Client: The target is a bacterial DUF721 domain-containing protein, with this sequence: MARSEPKSLESLLPRVLARLAGESGKGHALAPVWEAVVGPHLARHTTPQALHGTTLVVAVTGAQWAQSLESEAASLCEQLNARLGPDTVKSLSFTFQVARR

The starting design is this minibinder: MSEKERRRRRIRELKRELEEEKRLREEIKRMIRERERRLREVGGGEEGERLKEDIRRLKGKLNLSKIIIQMLQQMIEDLEAMQ

Modelled complex:
Amino acid sequence: MARSEPKSLESLLPRVLARLAGESGKGHALAPVWEAVVGPHLARHTTPQALHGTTLVVAVTGAQWAQSLESEAASLCEQLNARLGPDTVKSLSFTFQVARR
Amino acid sequence: MSEKERRRRRIRELKRELEEEKRLREEIKRMIRERERRLREVGGGEEGERLKEDIRRLKGKLNLSKIIIQMLQQMIEDLEAMQ
């Protein structure tokens, strides 16, 4: 029985998404990676909007999410880069998401 | 739907999310305990190193889950105080 598994297509897709997001500046391409890192419930209250250089702009539905996430920003960047490639995201920036009707 | 009815619906939705996240937290704890038990049985080697990495990853997810639970609770409390 093999002791380690080869990388799956799922592990390669995030790096492609990181390249596309970096070239376009459109962070929404990273939504699947974001949800994989933060889980479904936090993802319902946060949305990656833009990737400007190495700063991921995340829209939040309430100011308290920004406060809590800033305390975890270093850990979140590390977890994102584990999937996206080193030094892809170095900081998080938060903006207020307009509520949908 | 009135603003009061909309607020009550949002409170119910957040409470459901809270209960779901609590179940996820308990699943993560169980997964950590299983890997810790297996690590004690295996000790080291390639499987031991893989188990250590899994445990580290799961502990990170557990910490984030605790934060999510605290935030959902605060959101519910804030909305209930508006009633």

Consultant: All structures and outcomes here are computed predictions, untested by experiment.

Client: Is M71N predicted to improve on the starting design?

Consultant: Yes, by a large margin, so it becomes the current lead. On the binder's second helix, Met71 rests against the target's Gln64, Trp65 and Ser68. Asn71 still lies against the first two, and adds hydrogen bonds to the Gln64 backbone and Ser68. A short amide probably suits this spot because it satisfies polar groups that methionine merely covers.

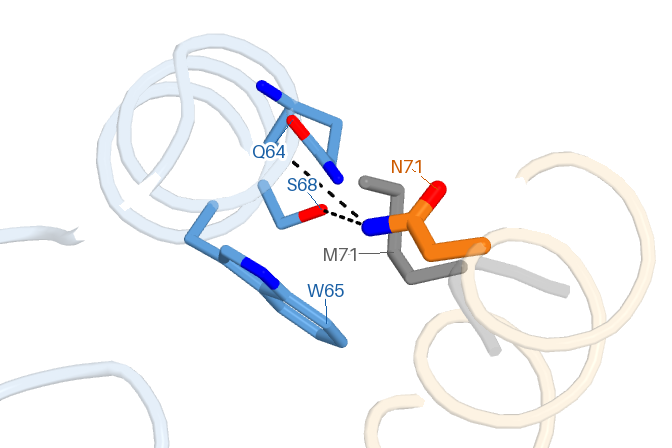
M71N beside the target's Gln64, Trp65 and Ser68, with the old side chain gray, the new one orange and target residues blue. These views use one predicted model apiece and draw its polar contacts as dashes; only those that persist from model to model count as bonds in the text.

Client: Suppose L24F/L64A were present. Would this be predicted to be a poorer binder?

Consultant: Yes, far poorer in the prediction. In the lead, Leu24 on the first helix touches the target's Pro40, while Leu64 on the second meets the target's Val38 and Leu42. The variant has no reliable placement. Alanine may leave that hydrophobic patch unfilled, but this round cannot separate the two changes.

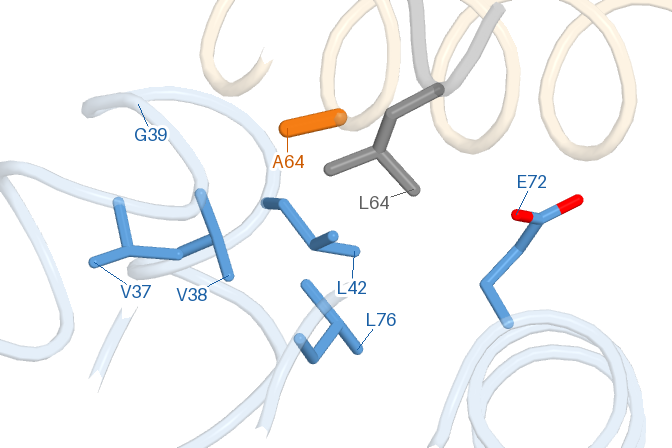
L64A with the target's Val38, Leu42, Glu72 and Leu76.

Client: Is I68T predicted to bind more weakly than the current lead, or more strongly?

Consultant: More strongly, the prediction says, and it is carried forward. The binder's Ile68 contacts the target's Leu42 and Trp65, whereas Thr68 contacts His41 and Trp65. The binder's Leu64 also trades the target's Leu42 for Glu72 and Leu76. A smaller, partly polar side chain may fit better beside the histidine, though no hydrogen bond appears.

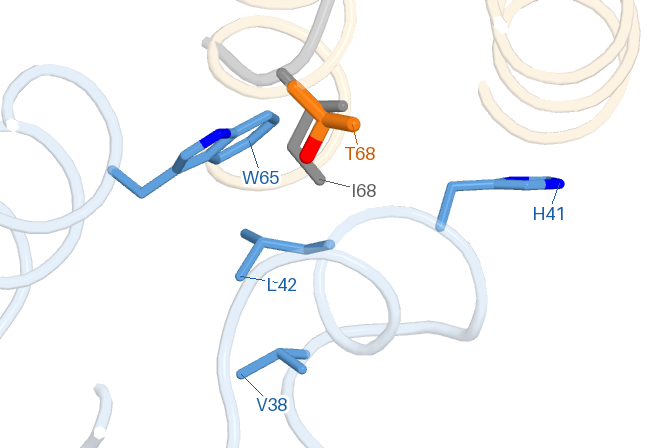
I68T among the target's Val38, His41, Leu42 and Trp65.

Client: Which way does T68A shift predicted affinity?

Consultant: Sharply downward, as modelled, so threonine stays. The binder's Thr68 sits against the target's His41 and Trp65, but alanine only grazes Leu42 and Trp65. A lone methyl group seems too small to fill the space.

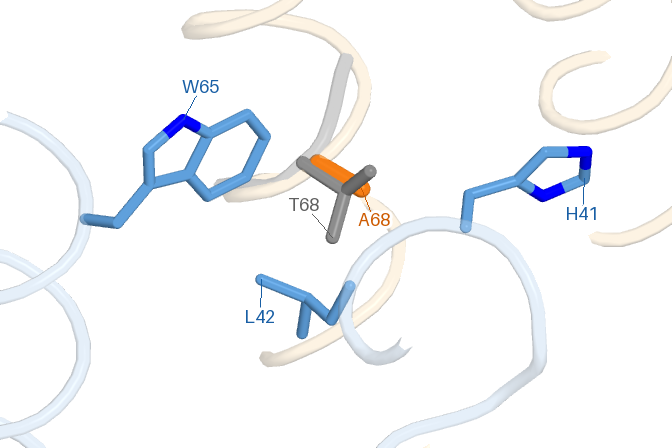
T68A with the target's His41, Leu42 and Trp65.

Client: Does L24F alone improve modelled binding, or is it a liability?

Consultant: It's a predicted liability, and is dropped. The binder's Leu24 lies on the target's Pro40, while phenylalanine finds no lasting contact. Its rigid ring may fit there less readily. The setback is milder than with L24F/L64A, hinting that Leu64 matters too, although the lead has since changed.

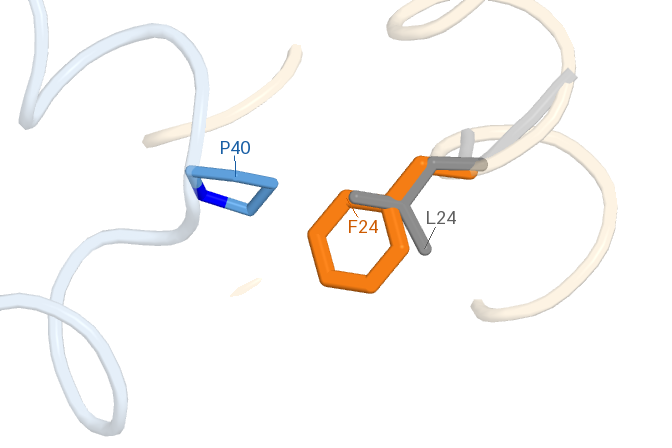
L24F near the target's Pro40.

Client: Is T68V predicted to improve on the current lead?

Consultant: No, it's a step backward. Valine keeps the target's Trp65 but swaps His41 for Leu42, the arrangement isoleucine had. The binder's Leu64 likewise returns to the target's Leu42, leaving Glu72 and Leu76. Since valine is nearly threonine's shape, the hydroxyl probably matters as well as size.

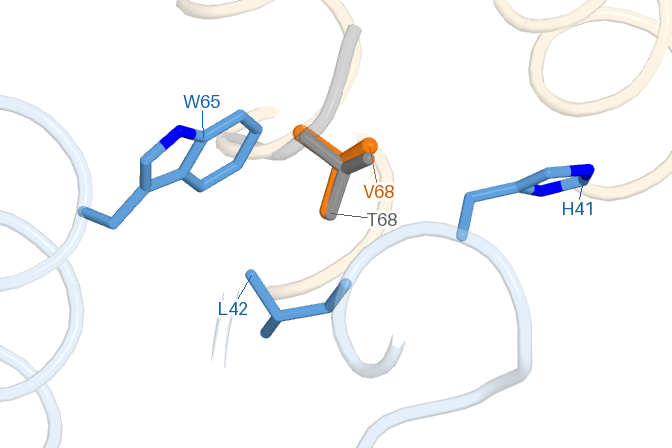
T68V beside the target's His41, Leu42 and Trp65.

Client: With E20V/E21M present, would predicted binding be poorer?

Consultant: Yes, it's expected to be much poorer. Both glutamates, on the binder's first helix, touch and hydrogen-bond to the target's His41. The variant yields no dependable pose. Neither hydrophobic replacement can stand in for a carboxylate, a likely cause, but their separate effects are unknown.

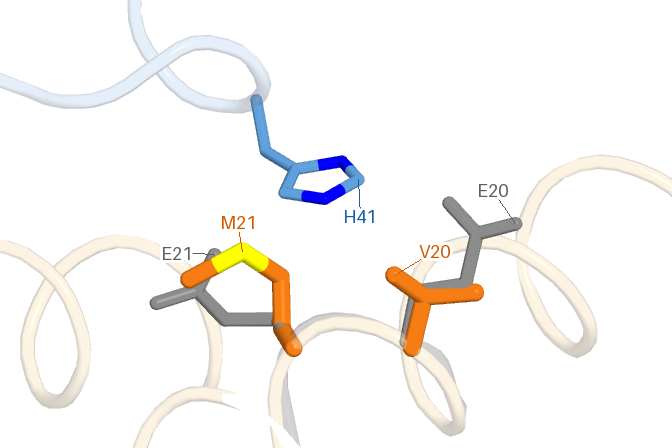
E20V/E21M around the target's His41.

Client: Is D54E expected to bind more weakly or more strongly?

Consultant: Probably neither; the predictions are roughly equal, and the lead stands. This second-helix position makes no sustained target contact with either residue, and the change preserves its charge.

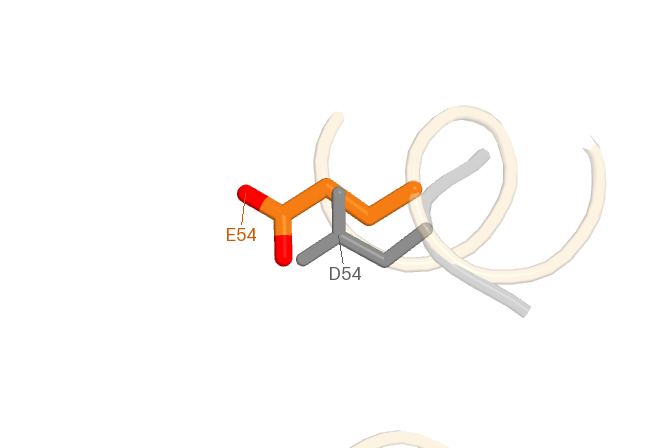
D54E, with no target residue close enough to draw.

Client: In which direction does K61T move computed affinity?

Consultant: Neither; predicted affinity is about unchanged, and lysine stays. The binder's Lys61 hydrogen-bonds to the backbone of the target's Ala36, but lies near the similarly positive Arg83. Threonine loses both interactions and just brushes the target's Arg3 and Gln79. The lost bond and the relieved repulsion may cancel.

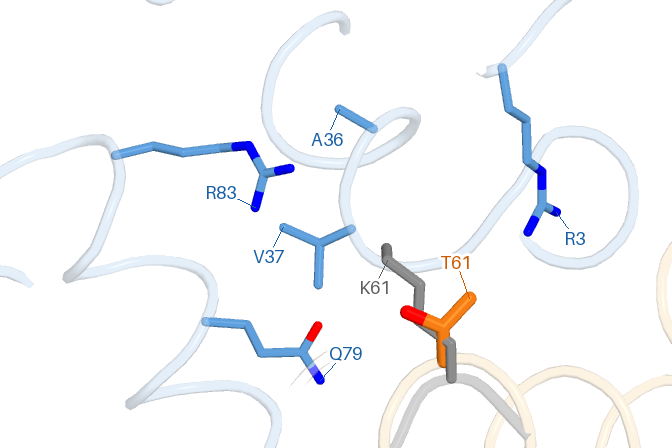
K61T with the target's Arg3, Ala36, Gln79 and Arg83.

Client: Is E17K expected to help binding or hurt it?

Consultant: It hurts badly in the prediction. Glu17, on the binder's first helix, touches the target's His41, forms a salt bridge with Arg44 and hydrogen-bonds to His45. With lysine, the binder cannot be placed confidently. Reversing the charge presumably turns attraction to Arg44 into repulsion.

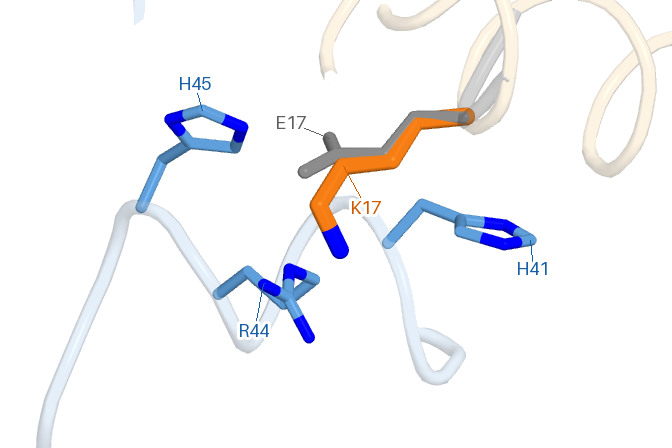
E17K laid onto the earlier design's pose, with the target's His41, Arg44 and His45.

Client: Is N71R predicted to be an improvement?

Consultant: No, a step back. Arginine still contacts the target's Gln64 and Trp65 and hydrogen-bonds to Gln64, but lacks asparagine's pairing with both that residue's backbone and Ser68. The binder's Ile67 also loses the target's Ser68, and its Leu72 loses Trp65. Given methionine's showing too, this site seems to prefer a short polar side chain to a long one.

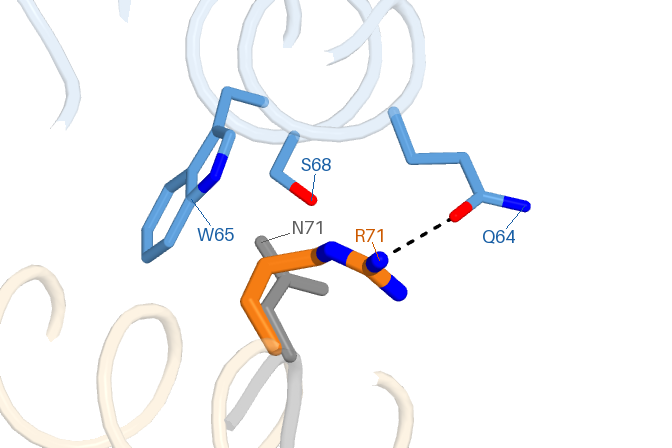
N71R against the target's Gln64, Trp65 and Ser68.

Client: Suppose T68M were present. Would modelled binding suffer?

Consultant: Yes, severely, as computed. The binder's Thr68 nestles against the target's His41 and Trp65, while methionine gives no trustworthy pose. It may be too long for the space, and it lacks the hydroxyl.

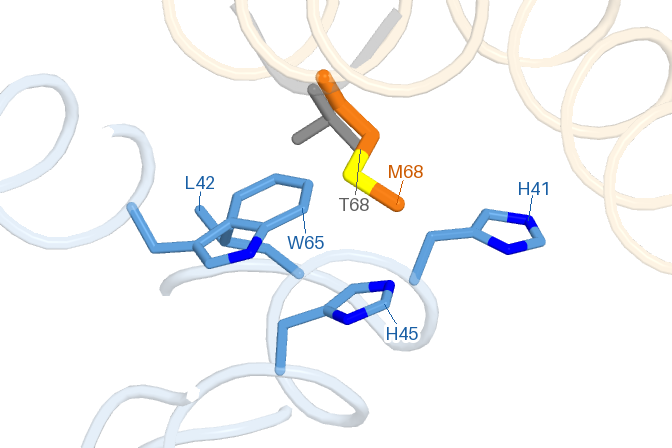
T68M among the target's His41, Leu42, His45 and Trp65.

Client: Would predicted binding be weaker or stronger with E20K?

Consultant: Far weaker, according to the prediction. The binder's Glu20 hydrogen-bonds to the target's His41, and with lysine the placement becomes uncertain. Position 20 therefore matters even with Glu21 intact, probably because the histidine favors an acidic hydrogen-bond acceptor.

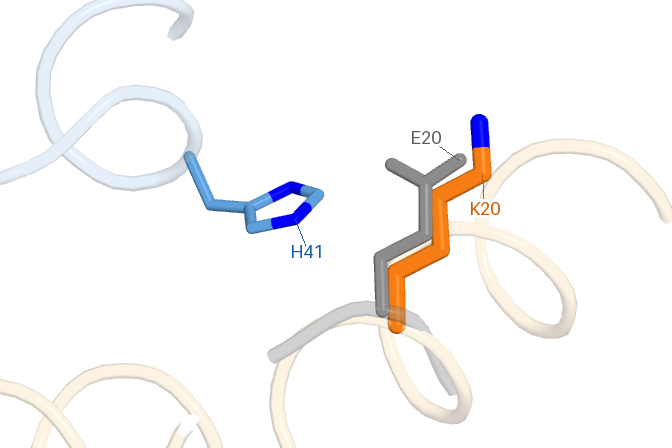
E20K next to the target's His41.

Client: Where does I67N/T68W send expected affinity?

Consultant: Predicted affinity drops steeply. In the lead, Ile67 rests on the target's Ser68 and Glu72, and Thr68 on the target's His41 and Trp65. No convincing complex emerges for the variant. Tryptophan could crowd a site that already disfavors methionine, but the loss of isoleucine may contribute too.

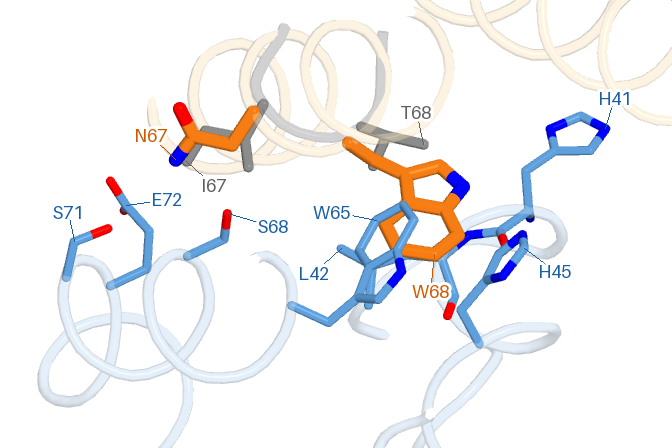
I67N/T68W laid onto the earlier design's pose, with the target's His41, Trp65, Ser68 and Glu72.

Client: Is R56K/G60L a help or a liability?

Consultant: It improves predicted binding and becomes the current lead. Neither original residue, both on the second helix, holds a target contact. Now Lys56 forms a salt bridge with the target's Glu78, and Leu60 lies against its Glu72, Ser75, Leu76 and Gln79. The binder's Leu64 shifts from the target's Leu76 to Leu42, and Ile67 loses the target's Glu72. Leucine covers surface that glycine cannot and generally favors a helix, but neither change can be credited alone.

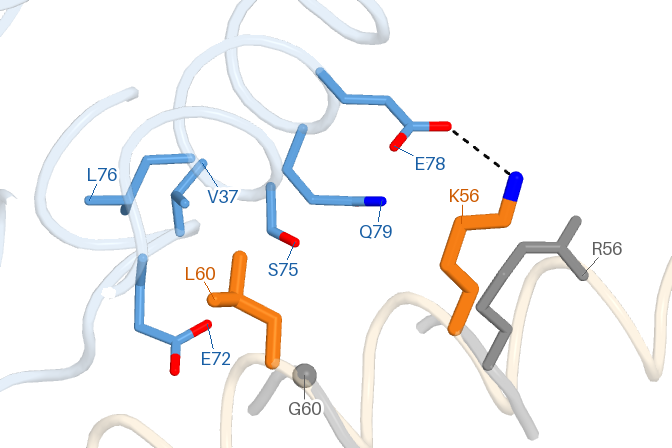
R56K/G60L with the target's Glu72, Ser75, Leu76, Glu78 and Gln79.

Client: Is R37E/Q73K predicted to beat the current lead?

Consultant: No, they're roughly equal, so the pair is not kept. Binder positions 37, on the first helix, and 73, on the second, have no stable target contact before or after, which may explain why their charges matter little.

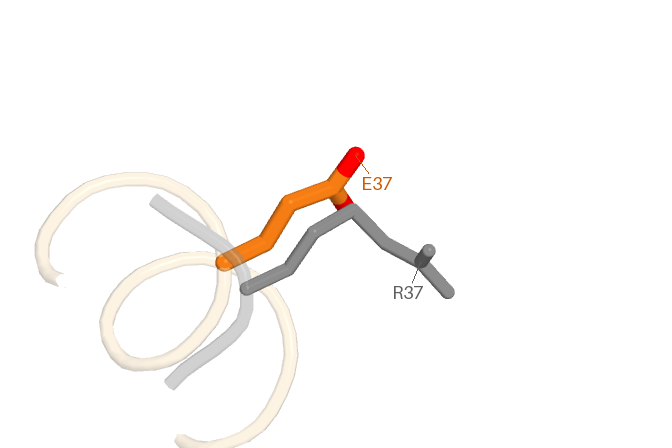
R37E, with no target residue within drawing range.

Client: Would Q70R be expected to make it a poorer binder?

Consultant: No, it's modelled as about as good, and the lead is unchanged. Although it neighbors the binder's Asn71, position 70 doesn't engage the target as either glutamine or arginine.

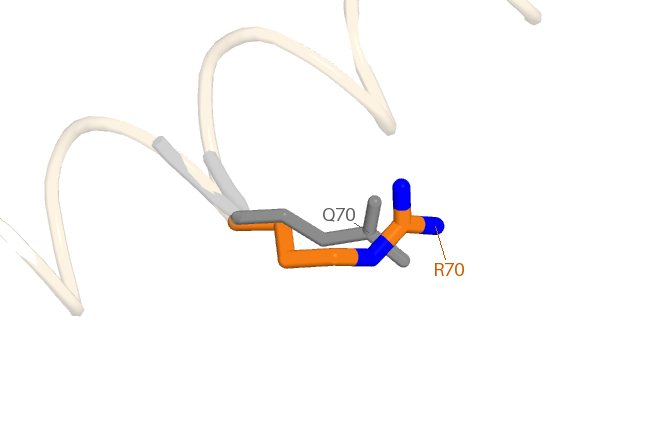
Q70R, with no target residue near enough to show.

Client: Is Q73K alone predicted to bind more weakly or more strongly?

Consultant: Most likely neither, so glutamine stays. Neither residue keeps a target contact. Elsewhere, the binder's Glu17 gains contact with the target's Arg44, and Asn71 loses its bond to the target's Gln64 backbone, with no clear net effect on predicted binding.

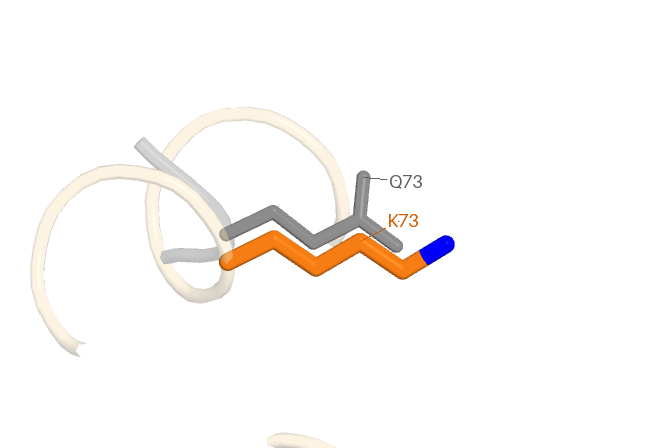
Q73K, with no target residue close enough to appear.

Client: Which way does R23E push modelled affinity?

Consultant: Neither way in the prediction, and it is not adopted. This first-helix position makes no persistent target contact with either charge. The binder's Glu53 comes near the target's like-charged Glu78, at no evident cost.

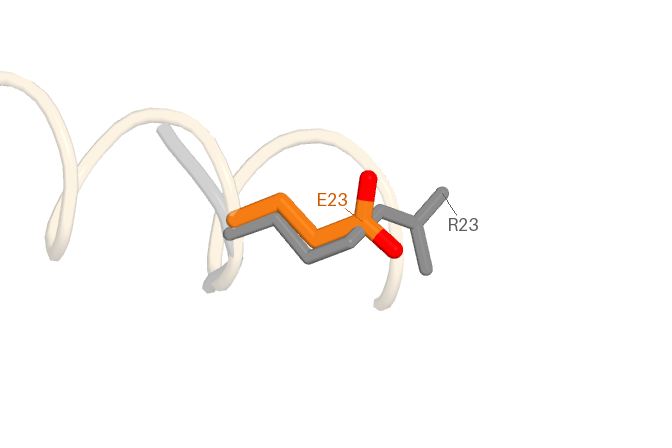
R23E, with no target residue near enough to draw.

Client: Which design is best overall?

Consultant: The one carrying R56K/G60L/I68T/M71N, predicted with a confident interface and far ahead of the start: MSEKERRRRRIRELKRELEEEKRLREEIKRMIRERERRLREVGGGEEGERLKEDIKRLKLKLNLSKITIQNLQQMIEDLEAMQ

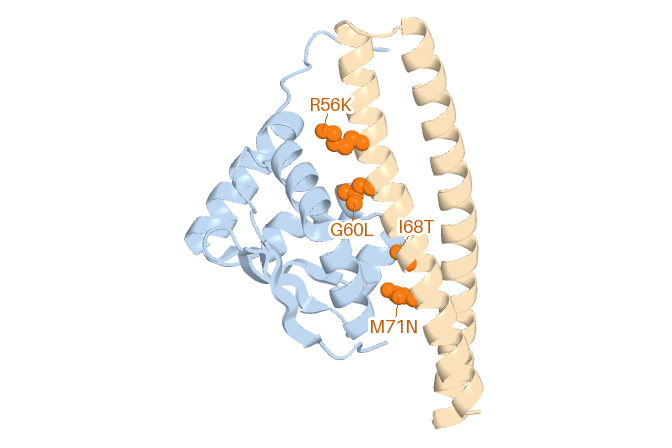
The whole final complex, with the target pale blue, the binder pale orange and side chains differing from the start as orange spheres.

Client: What does this target want from a binder?

Consultant: On the binder's first helix, the predictions favor glutamates at 17, 20 and 21, facing the target's His41, Arg44 and His45, with Glu21 never changed alone. They also favor leucine over phenylalanine at 24, against the target's Pro40.

On the second helix, they favor a short amide at 71, bonding to the target's Gln64 backbone and Ser68, and threonine's compact shape and hydroxyl at 68, against the target's Trp65. The binder's Leu72 and Met75 also cover that tryptophan. Leu64 appears worth keeping against the target's Val38 and Leu42, and Lys56 with Leu60 extends the interface to the target's Glu78 and the surface around Leu76.

The predictions argue against lysine at binder positions 17 or 20, hydrophobic residues replacing both Glu20 and Glu21, long side chains at 71, and tiny, bulky or purely hydrophobic ones at 68. The changes tried at 23, 37, 54, 61, 70 and 73 make little predicted difference.